Target, UPF0102 protein SAMN05444682_1052 from bacteria: MSKSLQTGIQGEDVAVQLLKQQGYRIRCRNWRYKNLEVDVIAEEENILVFIEVKTRAHHAYGMPYEFVDAAKQAKLIRAANQYIAANRYGGEIRFDVVSILYSRENNTYNTRLIRDAFWPD

Starting binder: MSEFMKEISELVKNGEFTPEKALEVLENRIEKEPGKTLEEFLEDAKKAFREAKTSLEKLKYATVILEVFEAIKKQ

A model of the two together, with the target as the first chain:
């Protein structure tokens, strides 16, 4: 049975609900092309947004849990190029991060939406 | 502005930019101007990225930055 535990709910479901509450319109989840992946692709008004979802089951000391490392940023940029070409999209784009931390102490999810989270330099 | 970035900028302006075409331009310039110019190419691409007015332009120049960086790593 795929419905085994509430604590096993994927962070992506939490992220999608947050994005909808914030006015995003979801285009696609778990987009894949070859070795490229995007957790969520959505629209906020007239901006196409590529979204990385980061989930931690327990808070680790000193770790910036919303950090997207350079290798992952590069893959997301390549994915955006592919998606834009395949869909002939010509408007504005953005990269966002949704950070989700499960608090065992409170049995709650702490969520953060970071708009325009990264570009390479 | 290097000839590399002039060619890239033309692709961007003409709506002809693809990562594959940008890589072809880079590979041709590496052959014609070896060595020293990769770091120059990287700095020019970073400047174009900082000066870009739209997010699609930023995406294209970010793609060029990544391609040049990979070329530097292969030296």
């Amino acid at each position: 049975m795929s419905k085994s535990l509430q604590t096993g709910i994927q962070g992506e479901d939490v992220a999608v609900q947050l994005l909808k509450q914030q006015g995003y319109r979801i285009r696609c989840r778990n987009w894949r092309y070859k070795n490229l992946e995007v957790d969520v692709i959505a629209e906020e008004e007239n901006i196409l947004v590529f979204i990385e979802v980061k989930t931690r089951a327990h808070h680790a000391y000193g770790m910036p849990y919303e950090f997207v490392d350079a290798a992952k940023q590069a893959k997301l940029i390549r994915a955006a190029n592919q998606y834009i070409a395949a869909n002939r999209y010509g408007g504005e784009i953005r990269f966002d991060v949704v950070s989700i931390l499960y608090s065992r102490e409170n049995n709650t999810y702490n969520t953060r939406l970071i708009r325009d989270a990264f570009w390479p330099d | 502005m290097s000839e590399f970035m002039k060619e890239i900028s033309e692709l961007v302006k003409n709506g002809e930019f693809t990562p594959e075409k940008a890589l072809e331009v880079l590979e041709n310039r590496i052959e014609k101007e070896p060595g020293k110019t990769l770091e120059e190419f990287l700095e020019d691409a970073k400047k174009a990225f900082r000066e870009a007015k739209t997010s699609l332009e930023k995406l294209k120049y970010a793609t060029v930055i990544l391609e040049v960086f990979e070329a530097i790593k292969k030296q």

Every structure and outcome here comes from computation, and none reflects a measured affinity.

## Step 1: L59V+E70K

Q: The binder's Leu59, on helix 4, touches the target's Ile77, Ala80, Asn81, Ile93, Phe95 and Trp119, while its Glu70 grazes target Arg78. Judge the L59V+E70K variant: does predicted binding drop?

A: Yes, it drops sharply. Val59 reaches only the target's Asn81 and Ile84, and Lys70 finds no lasting partner. The binder shifts, and its Ser55 loses hydrogen bonds to target Glu92 and Ile93. Valine may be too short for this largely hydrophobic patch, though Lys70 could share the blame.

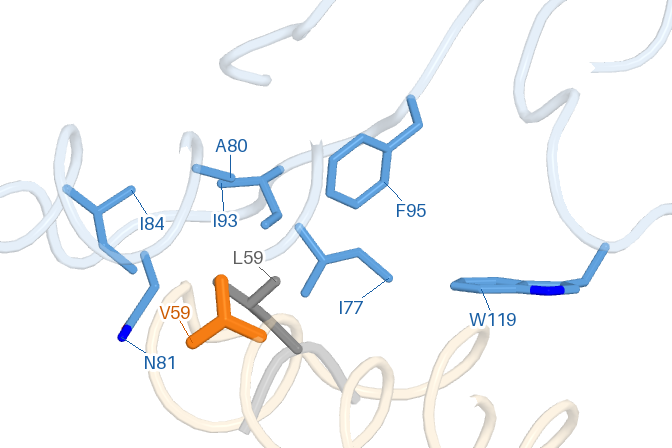
L59V near target Ile77, Asn81, Ile84 and Trp119, with the old side chain gray, the new one orange and target residues blue. Dashes in these pictures mark polar contacts in a single prediction; some don't hold up in repeat predictions, and the text doesn't count them.

## Step 2: F49R+L59W

Q: Binder Phe49, on helix 3, and Leu59 both rest against target Trp119. Does F49R+L59W help or harm predicted binding?

A: It harms it badly. No reliable bound arrangement emerges, so there are no contacts to read. Tryptophan may be too bulky for leucine's place, but the new arginine's effect cannot be separated out.

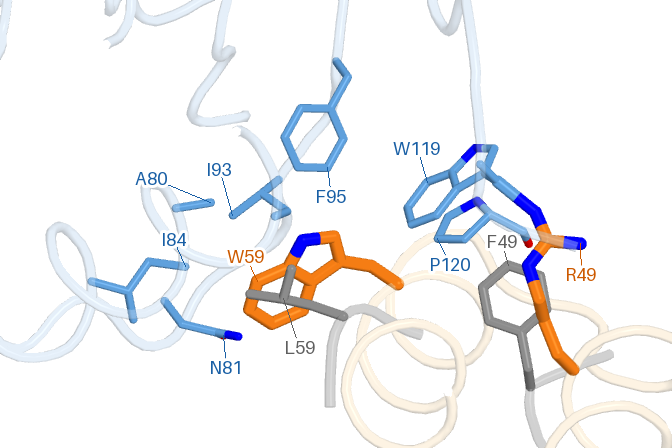
F49R+L59W, shown with target Asn81, Phe95, Trp119 and Pro120.

## Step 3: M5Q+L56M

Q: Binder Met5, on helix 1, has no stable target contact, while Leu56, on helix 4, lies against the target's Ile84, Gly90 and Gly91. Does M5Q+L56M compromise predicted recognition?

A: No, recognition improves, and this becomes the running best. Gln5 stays out of the interface, Met56 keeps the Ile84 and Gly90 contacts, and binder Lys60 gains a hydrogen bond to target Asn81. That bond may contribute, but neither substitution can take the credit alone.

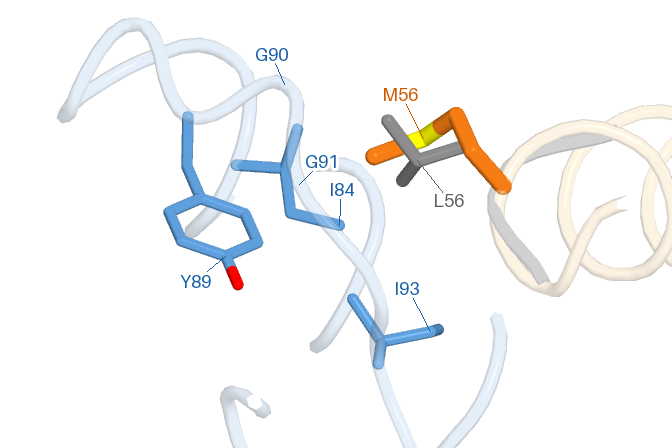
L56M beside target Ile84, Tyr89, Gly90 and Gly91.

## Step 4: L59W+E70M

Q: Binder Leu59 sits amid the target's hydrophobic patch, and Glu70 skims target Arg78. Judge L59W+E70M: does modelled binding fall?

A: Yes, steeply. Again the complex cannot be placed with confidence. Two different pairs containing Trp59 now behave alike, which suggests that the large ring does not fit, although it is never tested alone.

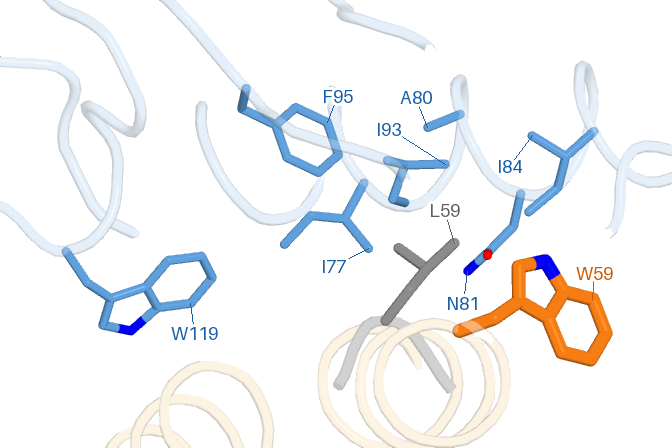
L59W with target Ile77, Ala80, Asn81, Phe95 and Trp119.

## Step 5: T54Y

Q: Binder Thr54, in the loop before helix 4, only brushes target Glu92. Tell me plainly: is T54Y expected to help or harm binding?

A: Harm. Tyr54 lies more fully against Glu92, yet the design fares worse. The contacts do not explain why, but they show that touching more of the target is no guarantee of a gain.

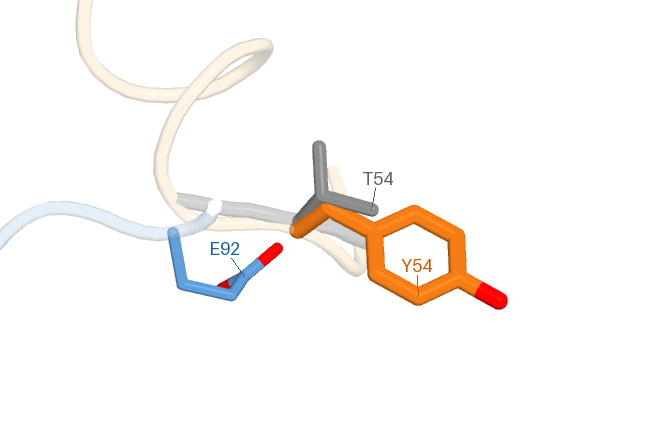
T54Y next to target Glu92.

## Step 6: F49N+E70L

Q: Binder Phe49 leans on target Trp119, and Glu70 is at the fringe of target Arg78. Does F49N+E70L compromise recognition in the model?

A: Yes, severely. Asn49 loses Trp119 and merely grazes target Pro120, while Leu70 remains marginal at Arg78. A short polar side chain probably cannot cover the tryptophan ring, and removing a negative charge near the arginine may add to the cost.

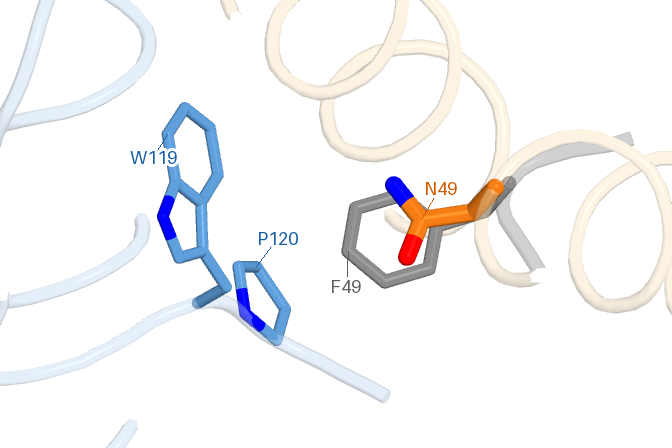
F49N with target Trp119 and Pro120.

## Step 7: S55N+L59A

Q: Binder Ser55, at the start of helix 4, hydrogen bonds to target Glu92 and the backbone of Ile93, and Leu59 covers the neighboring patch. Judge S55N+L59A: does computed binding drop?

A: Yes, a long way, and no dependable binding mode remains. Alanine removes most of leucine's hydrophobic surface, and asparagine may not reproduce serine's compact hydrogen bonding. Either could be responsible.

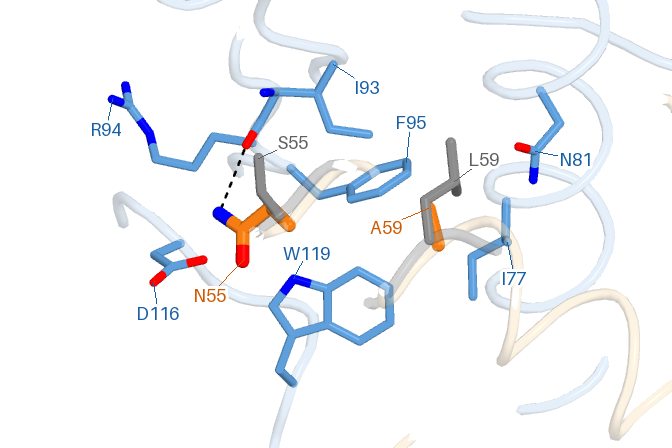
S55N+L59A, shown with target Ile77, Asn81, Ile93, Phe95 and Trp119.

## Step 8: T54Y+M56W

Q: Binder Thr54 lightly touches target Glu92, and Met56 meets target Ile84 and Gly90. Does T54Y+M56W help or harm predicted binding?

A: It harms it greatly. Tyr54 again lies against Glu92. Trp56 hydrogen bonds to the Gly90 backbone but gives up Ile84, which binder Leu59 now touches. The loss exceeds that of T54Y alone, suggesting that tryptophan is an awkward fit beside this target loop.

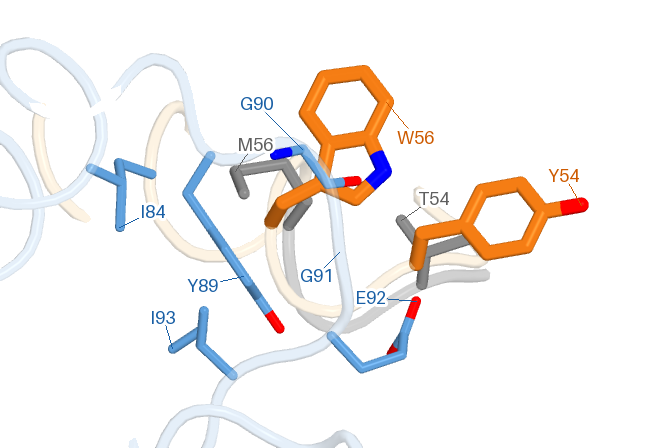
T54Y+M56W beside target Ile84, Gly90 and Glu92.

## Step 9: T63I

Q: Binder Thr63, midway along helix 4, hydrogen bonds to target Asn81. Does T63I compromise predicted recognition?

A: No, recognition improves, and T63I joins the running best. Ile63 gives up the hydrogen bond but nestles against the target's Ile77, Arg78 and Asn81, and binder Leu59 adds target Ile84. Broader nonpolar contact along the target helix probably outweighs the lost bond, especially with binder Lys60 still bonding to Asn81.

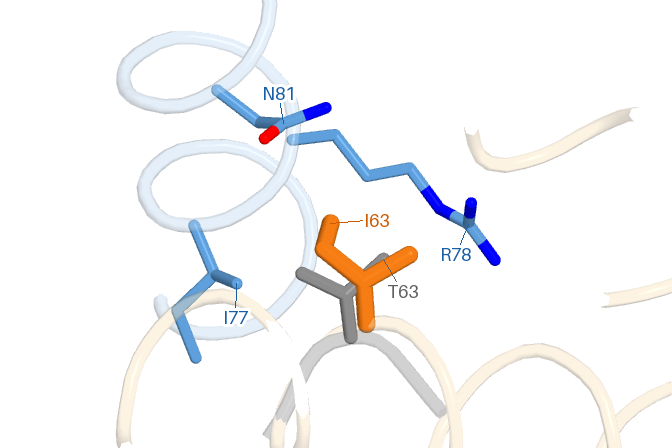
T63I against target Ile77, Arg78 and Asn81.

## Step 10: M56L+K58R

Q: Binder Met56 now contacts target Ile84, Tyr89 and Gly90, while Lys58, also on helix 4, lies along target Trp119. Judge M56L+K58R: does modelled binding drop?

A: No, it holds steady, and the running best is unchanged. Leu56 touches the target's Gly90 and Gly91, and Arg58 keeps Trp119. Both substitutions are conservative, and either long, positively charged side chain can plausibly lie across an aromatic ring.

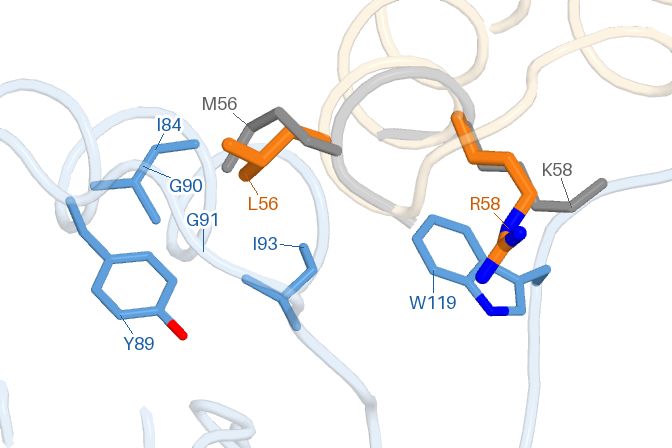
M56L+K58R with target Ile84, Gly90, Gly91 and Trp119.

## Step 11: K58R+L59M

Q: Binder Lys58 touches target Trp119, and Leu59 spans the target's Ile77, Ala80, Asn81, Ile84, Ile93 and Trp119. Tell me plainly whether K58R+L59M helps or harms computed binding.

A: It harms it. Arg58 keeps its contact, but Met59 loses Ile77 and Trp119, and binder Ile63 loses target Arg78. Since Arg58 was tolerated in the previous step, methionine is the likelier cause. Leucine's branched shape seems to matter as well as its hydrophobicity.

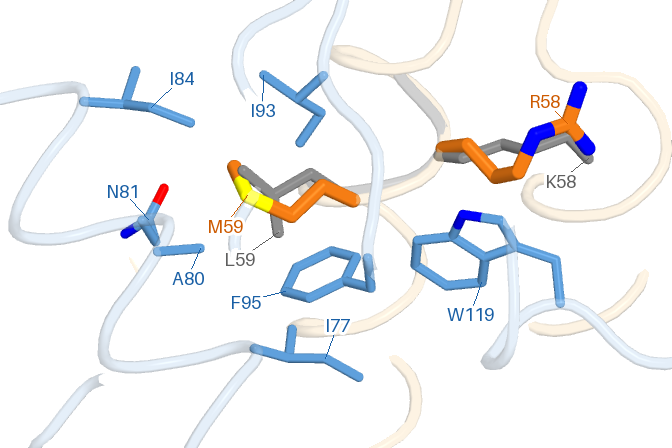
K58R+L59M among target Ile77, Ala80, Asn81, Ile84 and Trp119.

## Step 12: M56L

Q: Binder Met56 sits against target Ile84, Tyr89 and Gly90. Does M56L on its own compromise predicted recognition?

A: No, recognition is essentially unaffected, and the running best keeps Met56. Leu56 settles on the target's Gly90 and Gly91. Either medium-sized hydrophobic residue seems to serve here, which cautions against crediting methionine alone for the gain in step 3.

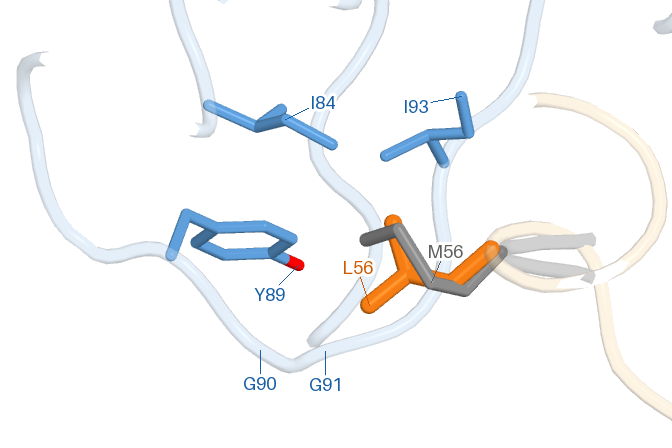
M56L near target Ile84, Tyr89, Gly90 and Gly91.

## Step 13: T54N

Q: Binder Thr54 makes only glancing contact with target Glu92. Judge T54N: is binding expected to drop?

A: No, it holds steady, and Thr54 stays. Asn54 touches Glu92 just as lightly. Set beside the tyrosine result, this suggests that the loop position suits small polar residues while contributing little directly.

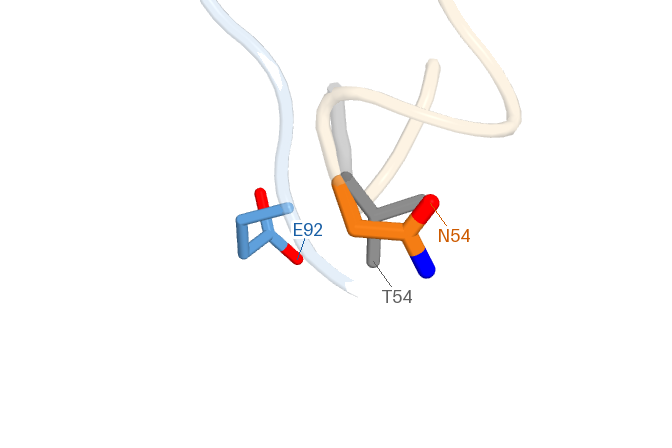
T54N next to target Glu92.

## Step 14: K60E+L66F

Q: On binder helix 4, Lys60 hydrogen bonds to target Asn81, and Leu66 touches target Ala74, Ile77 and Arg78. Does K60E+L66F help or harm modelled binding?

A: It harms it heavily. Glu60 has no stable partner, and Phe66 leaves Arg78 while adding the target's Ala70 and Gln73. Binder Val12 gains a backbone hydrogen bond to Asn81, but Leu59 loses target Ala80, Ile84 and Trp119. The larger ring, the lost lysine bond or both may unseat the helix.

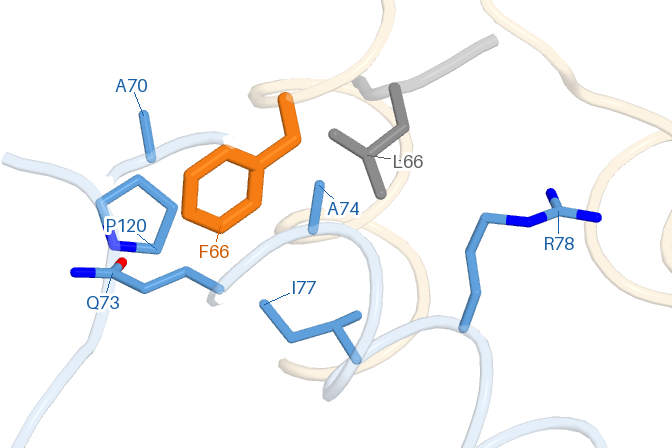
L66F with target Ala70, Gln73, Ala74, Ile77 and Arg78.

## Step 15: S55F+M56T

Q: Binder Ser55 hydrogen bonds to target Glu92 and Ile93, and Met56 contacts target Ile84, Tyr89 and Gly90. Does S55F+M56T compromise computed recognition?

A: Yes, drastically. Phe55 touches Glu92 but makes none of serine's hydrogen bonds, and Thr56 loses Tyr89. Farther along, binder Lys60 and Ala62 lose target Asn81 and Ile77, respectively. Removing the serine's polar anchor is a likely cause, though the shorter threonine may contribute.

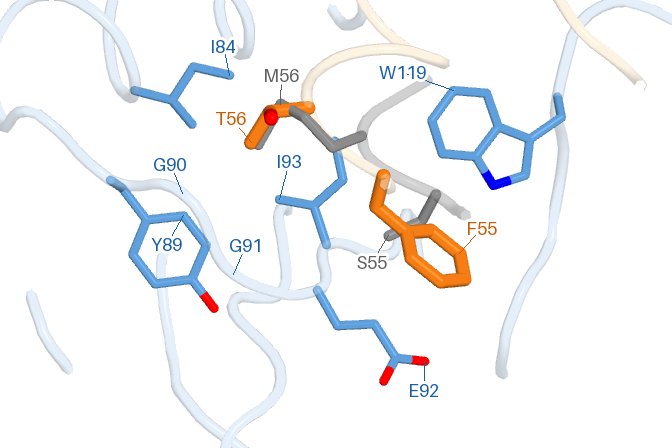
S55F+M56T beside target Ile84, Tyr89, Gly90, Glu92 and Ile93.

## Step 16: I63Q

Q: Binder Ile63 rests on the target's Ile77, Arg78 and Asn81. Judge I63Q: does predicted binding drop?

A: Yes, it drops. Gln63 hydrogen bonds to Asn81 but loses Ile77 and Arg78. Asn81 also trades its bond with binder Lys60 for one with the Leu59 backbone. Both polar residues seen at position 63 fare worse than isoleucine, so hydrophobic coverage appears to be worth more here than a hydrogen bond.

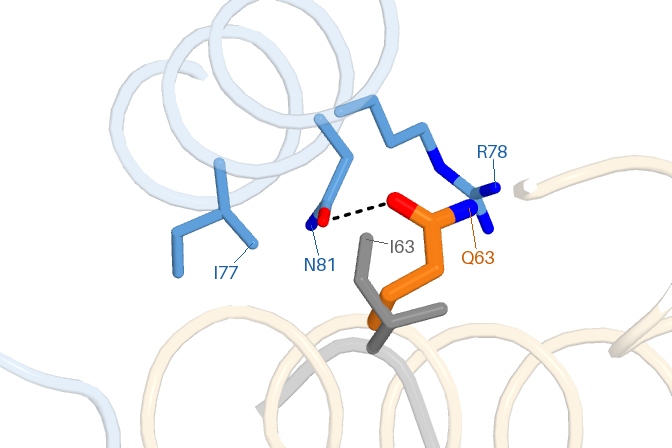
I63Q against target Ile77, Arg78 and Asn81.

## Step 17: L66E+E70L

Q: Binder Leu66 covers target Ala74, Ile77 and Arg78, and Glu70 just reaches that arginine. Is L66E+E70L predicted to help or harm binding?

A: Harm. Glu66 only skims Ala74 and Arg78, forming no salt bridge, and Leu70 makes no lasting contact. Binder Leu59 also loses target Ile84, and Ile63 loses Arg78. A charged group probably suits this nonpolar spot poorly, although the effect of Leu70 is not isolated.

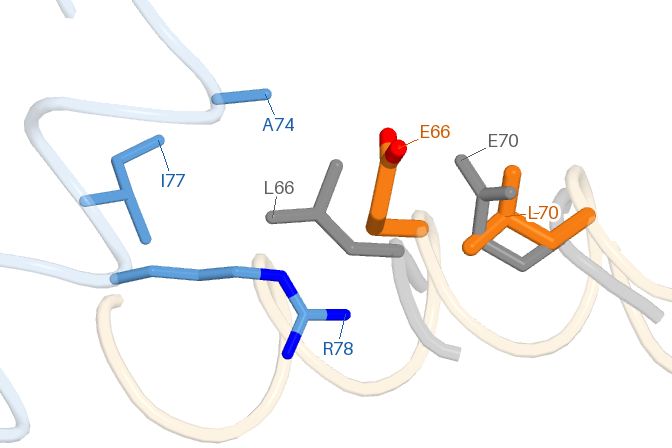
L66E+E70L near target Ala74, Ile77 and Arg78.

## Step 18: F49K+K58R

Q: Binder Phe49 and Lys58 both lie against target Trp119. Does F49K+K58R compromise modelled recognition?

A: No, recognition is about the same, so neither substitution is kept. Lys49 and Arg58 both maintain contact with Trp119. Position 49 apparently need not be aromatic: lysine's long chain can reach the ring, where asparagine did not.

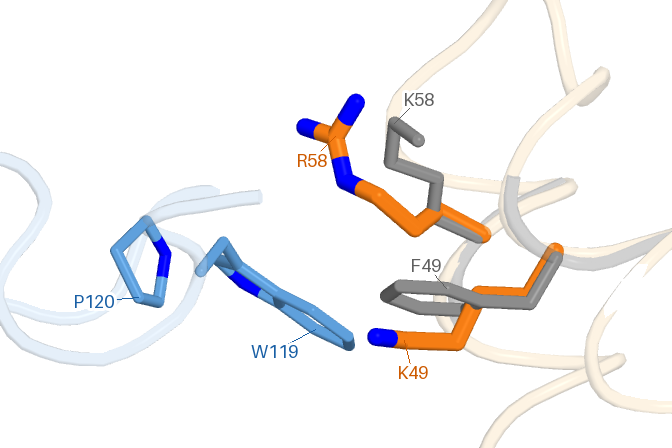
F49K+K58R with target Trp119 and Pro120.

## The final design

The overall best comes from step 9 and carries M5Q+L56M+T63I. It is predicted to bind far better than the starting design, with a confidently modelled interface.

Final binder: MSEFQKEISELVKNGEFTPEKALEVLENRIEKEPGKTLEEFLEDAKKAFREAKTSMEKLKYAIVILEVFEAIKKQ

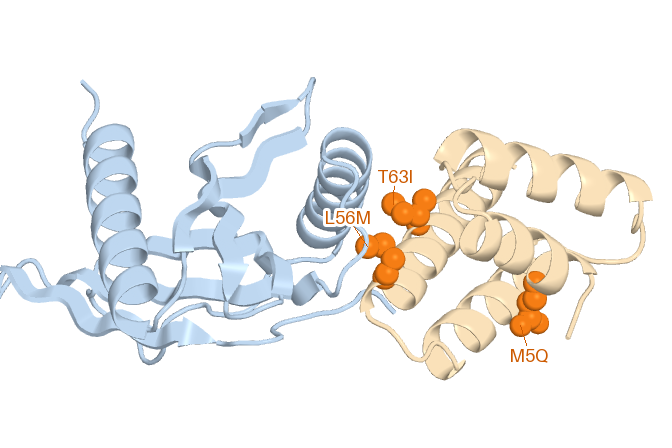
The whole final complex, with the target pale blue, the binder pale orange and side chains that differ from the start as orange spheres.

## What this target wants

The predictions favor a binder helix that lays medium-sized aliphatic side chains along the target's helix from Ala74 to Ile84. Binder Leu59 is central, bridging that helix to target Ile93 and Trp119. Every variant replacing it, whether with something smaller, bulkier or unbranched, fares worse, though each also carries a second substitution. Isoleucine at binder position 63 is the clearest single gain, and leucine at 66 extends the hydrophobic stripe.

Polar contacts flank that stripe in the final model. Binder Ser55 hydrogen bonds to target Glu92 and the Ile93 backbone, Lys60 bonds to target Asn81, and Glu67, never varied, forms a salt bridge with target Arg78.

Other binder positions allow some choice: methionine or leucine at 56, threonine or asparagine at 54, and, beside target Trp119, phenylalanine or lysine at 49 and lysine or arginine at 58.

The predictions disfavor designs that put large rings at binder positions 54, 55, 56, 59 or 66, polar residues at 63 or 66, or a short polar residue at 49. Much of that evidence comes from paired substitutions, so the firmest advice is to keep position 54 small and position 63 hydrophobic.